Student: The target is a bacterial 5-hydroxyisourate hydrolase: MPKLTTHVLNQAEGIAGSGIHIVLEQLAADGSCHEIARSVTNADGRLDAPLLDDDQPGDYRLSFMVGEYFATRPCGKGMLMRIPVECSLEAEGHYHIPLLVTPWAYSVYRGS

The starting binder is a nanobody: EVQLVESGGGLVQPGGSLRLSCAASGRTDGILFMGWYRQAPGKGRELVAGIYVSSDITGYADSVKGRFTISRDNAKNTLYLQMNSLRPEDTAVYYCAFWKLVLRGGSEEVILYWGQGTLVTVSS

Here is the predicted structure of the unmutated complex.
Amino acid sequence: MPKLTTHVLNQAEGIAGSGIHIVLEQLAADGSCHEIARSVTNADGRLDAPLLDDDQPGDYRLSFMVGEYFATRPCGKGMLMRIPVECSLEAEGHYHIPLLVTPWAYSVYRGS
Amino acid sequence: EVQLVESGGGLVQPGGSLRLSCAASGRTDGILFMGWYRQAPGKGRELVAGIYVSSDITGYADSVKGRFTISRDNAKNTLYLQMNSLRPEDTAVYYCAFWKLVLRGGSEEVILYWGQGTLVTVSS
Repeated sequence: MPKLTTHVLNQAEGIAGSGIHIVLEQLAADGSCHEIARSVTNADGRLDAPLLDDDQPGDYRLSFMVGEYFATRPCGKGMLMRIPVECSLEAEGHYHIPLLVTPWAYSVYRGS
Repeated sequence: EVQLVESGGGLVQPGGSLRLSCAASGRTDGILFMGWYRQAPGKGRELVAGIYVSSDITGYADSVKGRFTISRDNAKNTLYLQMNSLRPEDTAVYYCAFWKLVLRGGSEEVILYWGQGTLVTVSS
């Protein structure tokens, strides 16, 4: 069963991205999608539990709600609202997807 | 395991210039982003200028665009900030920060390294 985790880092302020809403959707071959999990990043910018732990392999969309987050921050809101990351997860493994973000740019990559 | 040492801060009159340097030592492989941050009294740290290492794309806060220039010298592992046309509101402690991709417990994670800071005071 795949395991999915993240770590959000607020590059604009040089701090962990705490209190950011995250939505996970499962993608079907017909183009439909179904929300399967929601979470909020903790004080360290991480999740207290994996988004996927006993779920099926397949295609997923991990979305970060950064616009509403930055609207509360001293650095302010920019053009980015929601950052979707579509990923394909195999039957086994830990998929770690950190996000480095500012109000106007982001970097995402797969950790192991 | 990355050590950062800033220098070049000081007292300068409005309209003056300063050049900050950040010397990096230790394990500098895997650096994704290099930035200059500043923290004015009573405020949080804010990113002033940064370089995305793989693309060499630079970015600047709106408050410093056209006045500040970030650059680096890879041979010397040194990051620079040229600050021109300084204003009293630029008064702050300036910090160098490197964002490094490291392997931890079988996962790649991003670790943030900070320098000690260097004070810039702009006053007439």

Where is the site?

Tutor: It spans target strands and loops, with hydrophobic Leu9, Pro98 and Leu100 alongside polar His7, Gln11, Arg46 and His96. All structures and outcomes here are computed, not measured. Numbering runs sequentially along each chain, not by an antibody scheme.

Student: The starting binder has no reliable pose, so its contacts are unknown. Suppose it gets Phe33 to Gly, Tyr52 to Asn, Glu109 to Tyr and Leu112 to Pro, across its three binding loops, the CDRs. What happens?

Tutor: Predicted binding weakens, so the start stays. This variant also lacks a reliable pose, leaving the loss unexplained.

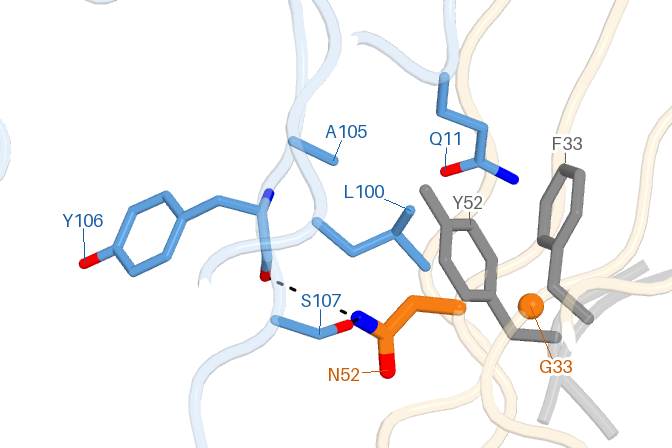
Tyr52 to Asn and Phe33 to Gly near target Gln11 and Ala105, with old side chains gray, new ones orange and target residues blue. These views use one predicted model apiece and draw its polar contacts as dashes; some don't hold up in repeat predictions, and the text doesn't count them.

Student: Explain whether Ser107 to Asn, Glu108 to Lys, Glu109 to Leu and Leu112 to Pro, all in CDR3, gain or lose affinity.

Tutor: The variant loses predicted affinity, again with no trustworthy contacts to say why.

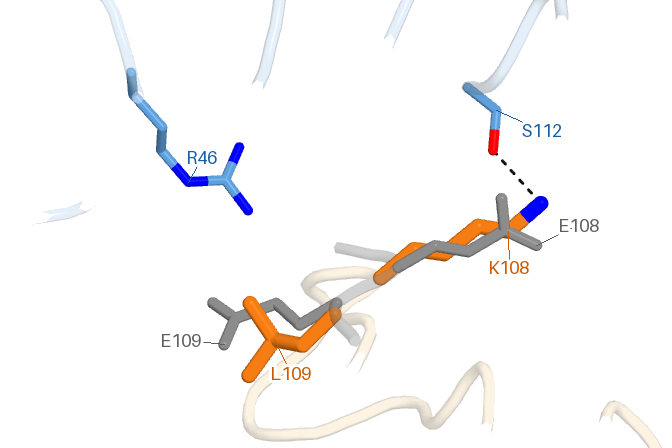
Glu108 to Lys and Glu109 to Leu near target Arg46 and Ser112, with the old binder laid onto the new pose.

Student: Tell me whether Leu32 to Glu in CDR1, with Glu108 to Asp, leaves binding better or worse.

Tutor: Better, as modelled, making this the best design so far. A pose emerges: Asp108 hydrogen-bonds to target His7 and His96, rests against Pro98, and makes a salt bridge and backbone hydrogen bond with Arg46. Glu32 grazes target Tyr109. A short acid plausibly suits that histidine and arginine cluster, though either swap could be responsible.

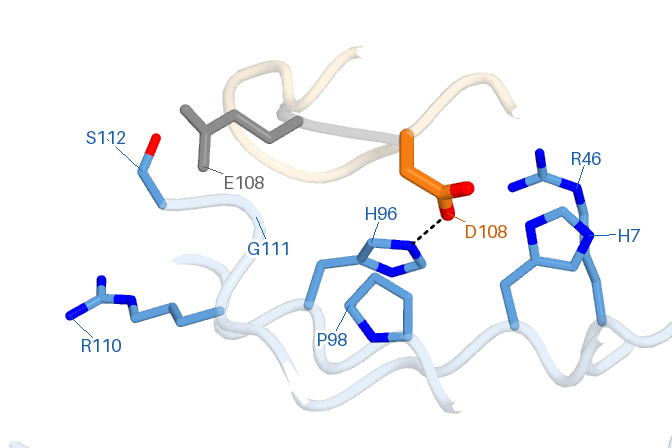
Glu108 to Asp near target His7, Arg46, His96 and Pro98.

Student: Binder Ser107 now brushes target Arg46, His96 and Gly111, and Val110 meets target Leu9. Is the binder improved by Ser107 to Arg and Val110 to Thr, plus the reversals Glu32 to Leu and Asp108 to Glu?

Tutor: It appears not; predicted binding worsens sharply and the pose becomes uncertain. Undoing the earlier gain may suffice, though arginine near target Arg46 could also repel.

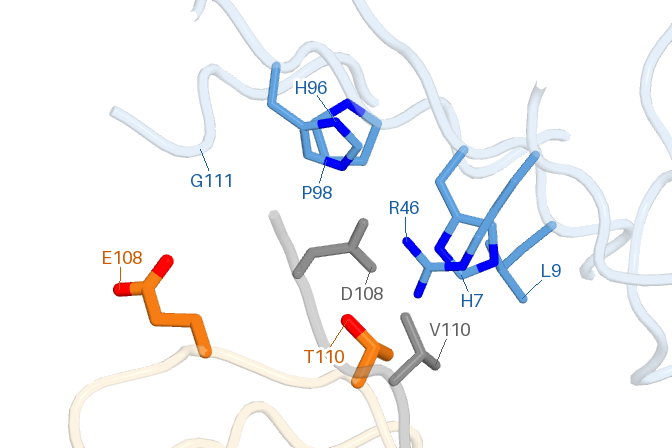
Asp108 to Glu and Val110 to Thr near target His7, Leu9 and Arg46, with the variant laid onto the earlier pose.

Student: Assess Ser107 to Thr with Leu112 to Ile, where the leucine lies against target Gly14.

Tutor: Likely to gain affinity, and both swaps carry forward. Thr107 hydrogen-bonds to target Arg46, while Ile112 keeps the leucine's contact. The new bond may help, but its effect isn't isolated.

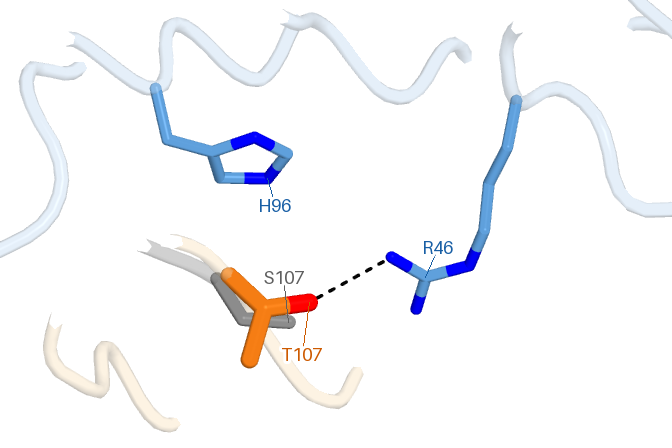
Ser107 to Thr near target Arg46 and His96.

Student: Phe33 in CDR1 touches target Gln11, and Tyr52 in CDR2 touches target Ala105. Suppose Phe33 to Arg and Tyr52 to Phe are introduced. What happens?

Tutor: Binding is expected to weaken greatly, and no dependable pose remains. The added charge or the missing hydroxyl could be responsible.

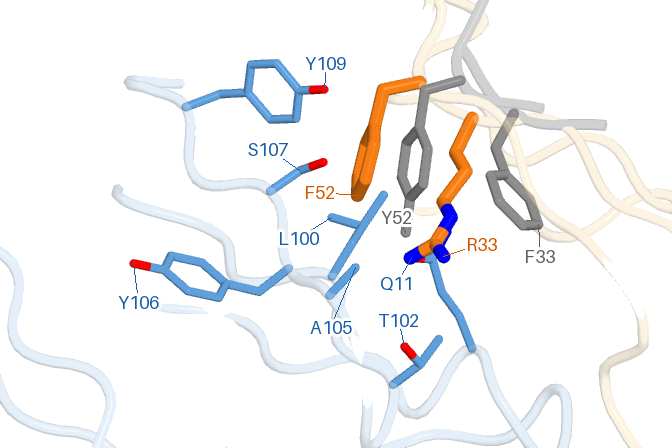
Tyr52 to Phe and Phe33 to Arg near target Gln11, Thr102 and Ala105.

Student: Does affinity rise or fall with Glu32 to Tyr and Thr107 to Val, whose old side chains meet target Tyr109 and Arg46 respectively?

Tutor: Predicted affinity falls steeply, without a settled pose. Valine lacks threonine's hydrogen-bonding hydroxyl, and tyrosine replaces an acid with a bulky ring; either might matter.

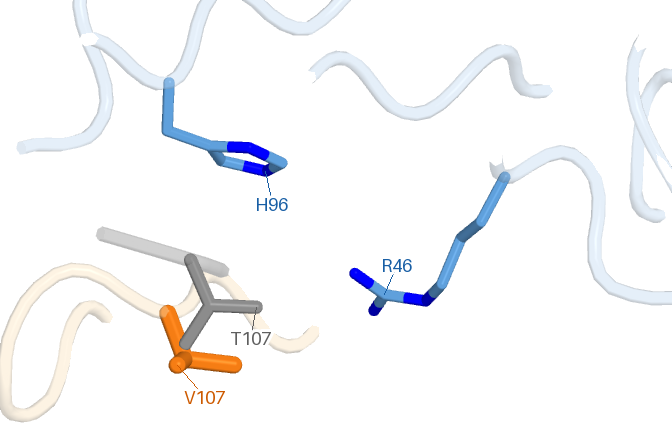
Thr107 to Val near target Arg46 and His96.

Student: Is binding better or worse after Phe33 to Met, beside target Gln11, and Ser54 to Ala, at a CDR2 position without lasting contact?

Tutor: Better in the prediction, and both are kept. Met33 still touches target Gln11, and Ala54 stays unengaged. Binder Glu32 gains hydrogen bonds to target Gln11 and Ser107, plus contact with Leu100. Perhaps flexible methionine lets its neighbour settle in, though Ala54 may contribute.

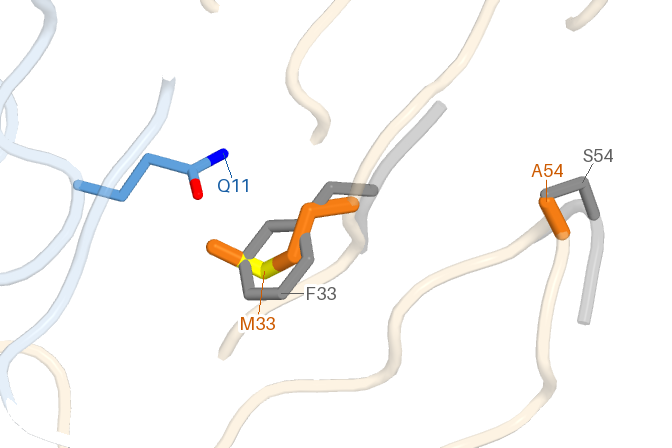
Phe33 to Met and Ser54 to Ala, with target Gln11.

Student: Trp99 in CDR3 covers target Leu9, Gln11 and Gly14. Is the binder improved by Trp99 to Tyr, with Glu32 to Asp shortening that hydrogen-bonded acid?

Tutor: It appears not; computed binding is far worse. Asp32 keeps the same partners, while Tyr99 touches target Gln11 and Leu100 but misses Leu9 and Gly14. Other contacts come and go, with binder Thr107 losing its bond to target Arg46. Losing the broad tryptophan ring is a plausible but unproven cause.

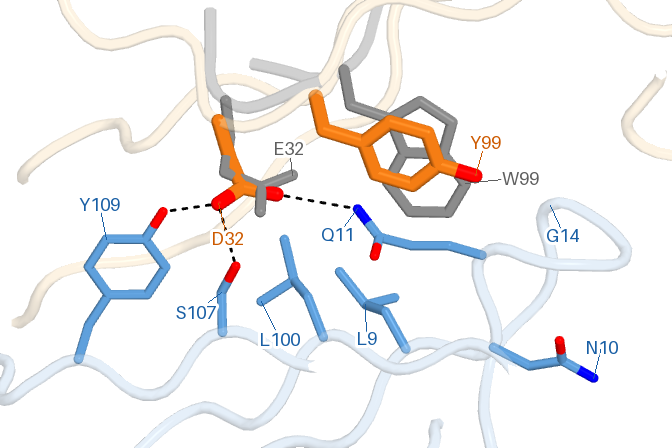
Glu32 to Asp and Trp99 to Tyr near target Leu9, Gln11 and Leu100.

Student: Assess Tyr52 to Ser, beside target Ala105, with Gly106 to Ala in CDR3, where the backbone hydrogen-bonds to target His94.

Tutor: Likely to lose much affinity. Ser52 makes no lasting contact, Ala106 touches target His94 without the bond, and binder Leu103 leaves target Tyr109. Serine may be too short, and alanine may restrict the loop.

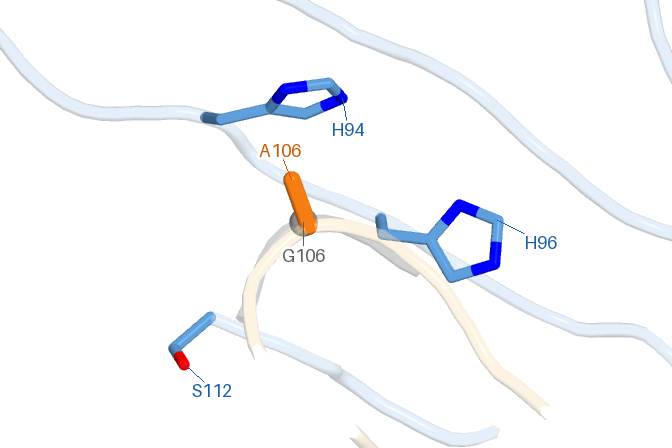
Gly106 to Ala near target His94, His96 and Ser112.

Student: Tell me how binding fares with Gly30 to Arg in CDR1, Asp56 to Gly in CDR2, Val110 to Pro and Ile112 to Leu. The first two lack steady contacts; the others touch target Leu9 and Gly14 respectively.

Tutor: Better, by prediction, so this becomes the best design so far. Pro110 spans target Leu9, Pro98 and Leu100, Leu112 stays on target Gly14, and Arg30 and Gly56 remain unengaged. Binder Glu32, Tyr37 and Trp99 gain packing, although Glu32 and Leu103 leave target Tyr109. Proline's ring may fit the hydrophobic patch, but four swaps share the result.

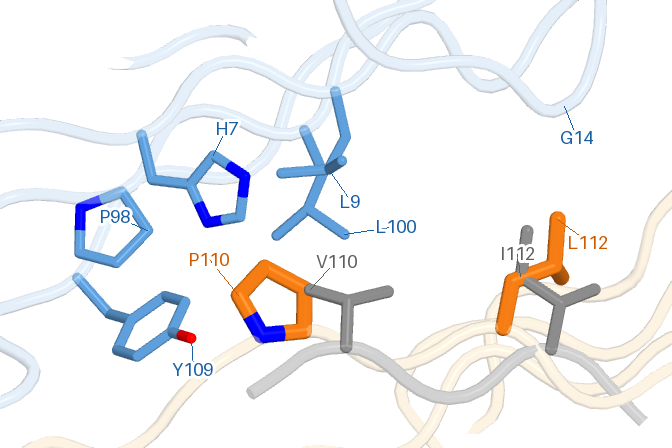
Val110 to Pro and Ile112 to Leu near target Leu9, Gly14, Pro98 and Leu100.

Student: Is this binder improved by Tyr52 to Lys, at target Ala105, and Trp99 to Phe, where tryptophan now meets target Leu9, Gln11 and Leu100?

Tutor: It appears not; modelled binding drops sharply and the pose is unclear. Both positions lose aromatic surface, which may be needed for packing.

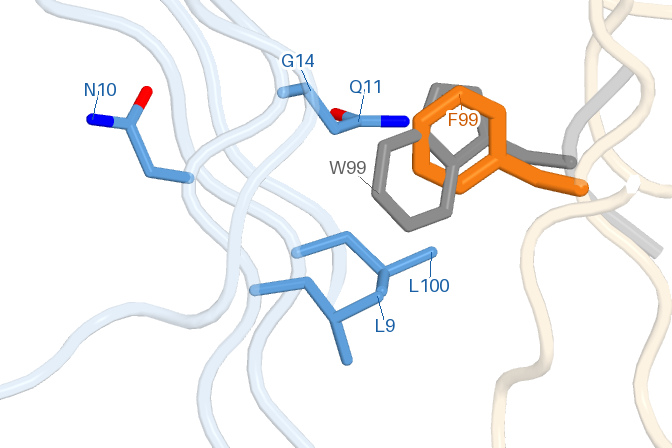
Trp99 to Phe near target Leu9, Gln11 and Leu100.

Student: Suppose Pro110 to Val, on the hydrophobic patch, comes with Leu112 to Gly, at target Gly14. What happens?

Tutor: Predicted binding weakens greatly, with no reliable placement. Earlier designs hold a pose with Val110, so suspicion falls on glycine, which removes a side chain and loosens the backbone, or on the combination.

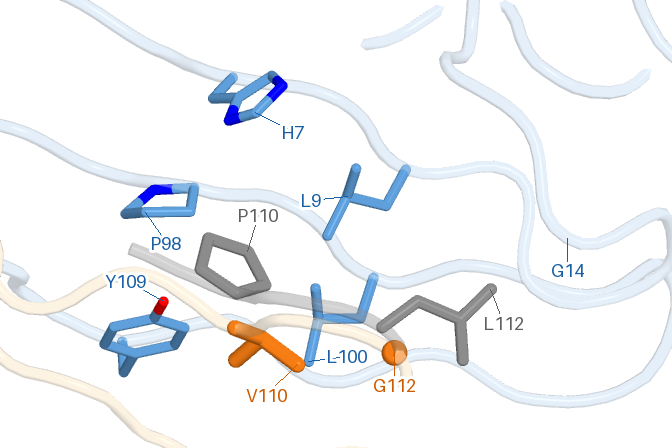
Pro110 to Val and Leu112 to Gly near target Leu9, Gly14 and Pro98.

Student: Explain whether Tyr52 to Val, at target Ala105, with Gly106 to Arg gains or loses affinity. That glycine now only skims target Gly111 and Ser112.

Tutor: It loses a great deal of predicted affinity. Val52 merely grazes target Ala105 and Ser107, and Arg106 adds no contact. Binder Tyr37, Glu109 and Pro110 each lose some packing. Valine may lack the reach, or the loop may need glycine's flexibility.

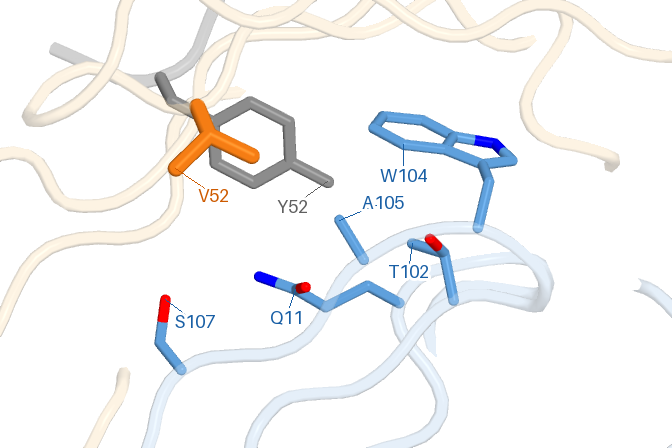
Tyr52 to Val near target Ala105 and Ser107.

Student: Gly59 in CDR2 lightly touches target Trp104. Does Gly59 to Val, with Pro110 to Arg on the hydrophobic patch, leave binding better or worse?

Tutor: Far worse, as computed, and without a credible pose. Arginine's charge probably suits that patch poorly, and valine may crowd target Trp104.

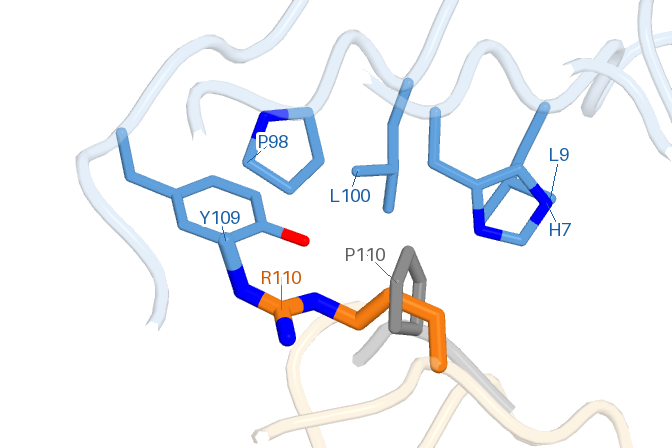
Pro110 to Arg near target Leu9, Pro98 and Leu100.

Student: Assess Leu101 to Tyr with Asp108 to Pro, both in CDR3. Leu101 rests on target Tyr109, and Asp108 now hydrogen-bonds through its backbone to target Tyr109 and Gly111.

Tutor: Likely to lose affinity heavily. Tyr101 touches target Leu100 and Tyr109, and Pro108 lies along target Tyr109, Arg110 and Gly111, but both backbone bonds vanish. Proline has no amide hydrogen to donate, and extra packing apparently cannot compensate, though tyrosine may also cost something.

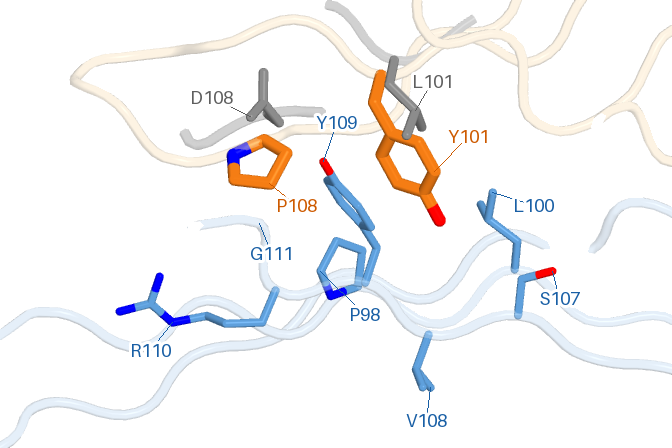
Asp108 to Pro and Leu101 to Tyr near target Leu100, Tyr109 and Gly111.

Student: Which design is best overall?

Tutor: The one carrying Arg30, Glu32, Met33, Ala54, Gly56, Thr107, Asp108 and Pro110. It has a confidently modelled interface and is predicted to bind far better than the start: EVQLVESGGGLVQPGGSLRLSCAASGRTDRIEMMGWYRQAPGKGRELVAGIYVASGITGYADSVKGRFTISRDNAKNTLYLQMNSLRPEDTAVYYCAFWKLVLRGGTDEPILYWGQGTLVTVSS

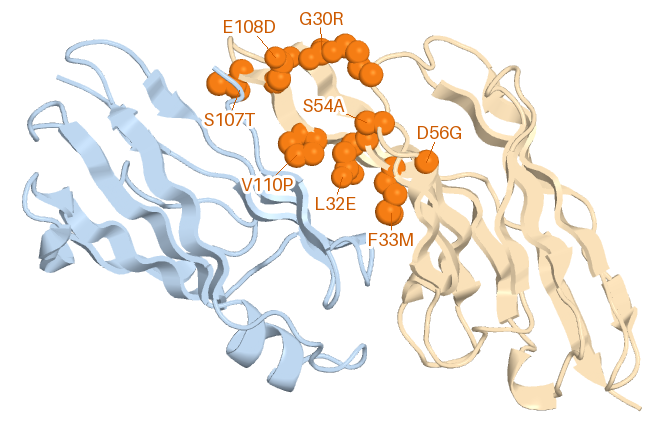
The final complex, with the target pale blue, the binder pale orange and side chains that differ from the start as orange spheres.

Student: What does this target want from a binder?

Tutor: The predictions favor hydrophobic rings, Trp99 and Pro110, over the target's Leu9, Pro98 and Leu100 patch, with acids serving the polar residues nearby. Binder Glu32 hydrogen-bonds to target Gln11 and Ser107. In the final pose, binder Glu109 is the acid engaging target His7, His96 and Arg46, while Asp108 supplies backbone bonds and Thr107 lies against target His96.

Around these, they favor sizeable packing side chains: Met33 on target Gln11, Tyr52 on target Ala105, Leu101 on target Tyr109 and Leu112 on target Gly14, supported by the binder's framework Tyr37, Leu47 and Trp114.

They disfavor replacing binder Tyr52 or Gly106, shrinking Trp99, and placing proline at 108, arginine at 110 or glycine at 112. Every variant combines swaps, so each single-position preference remains an inference.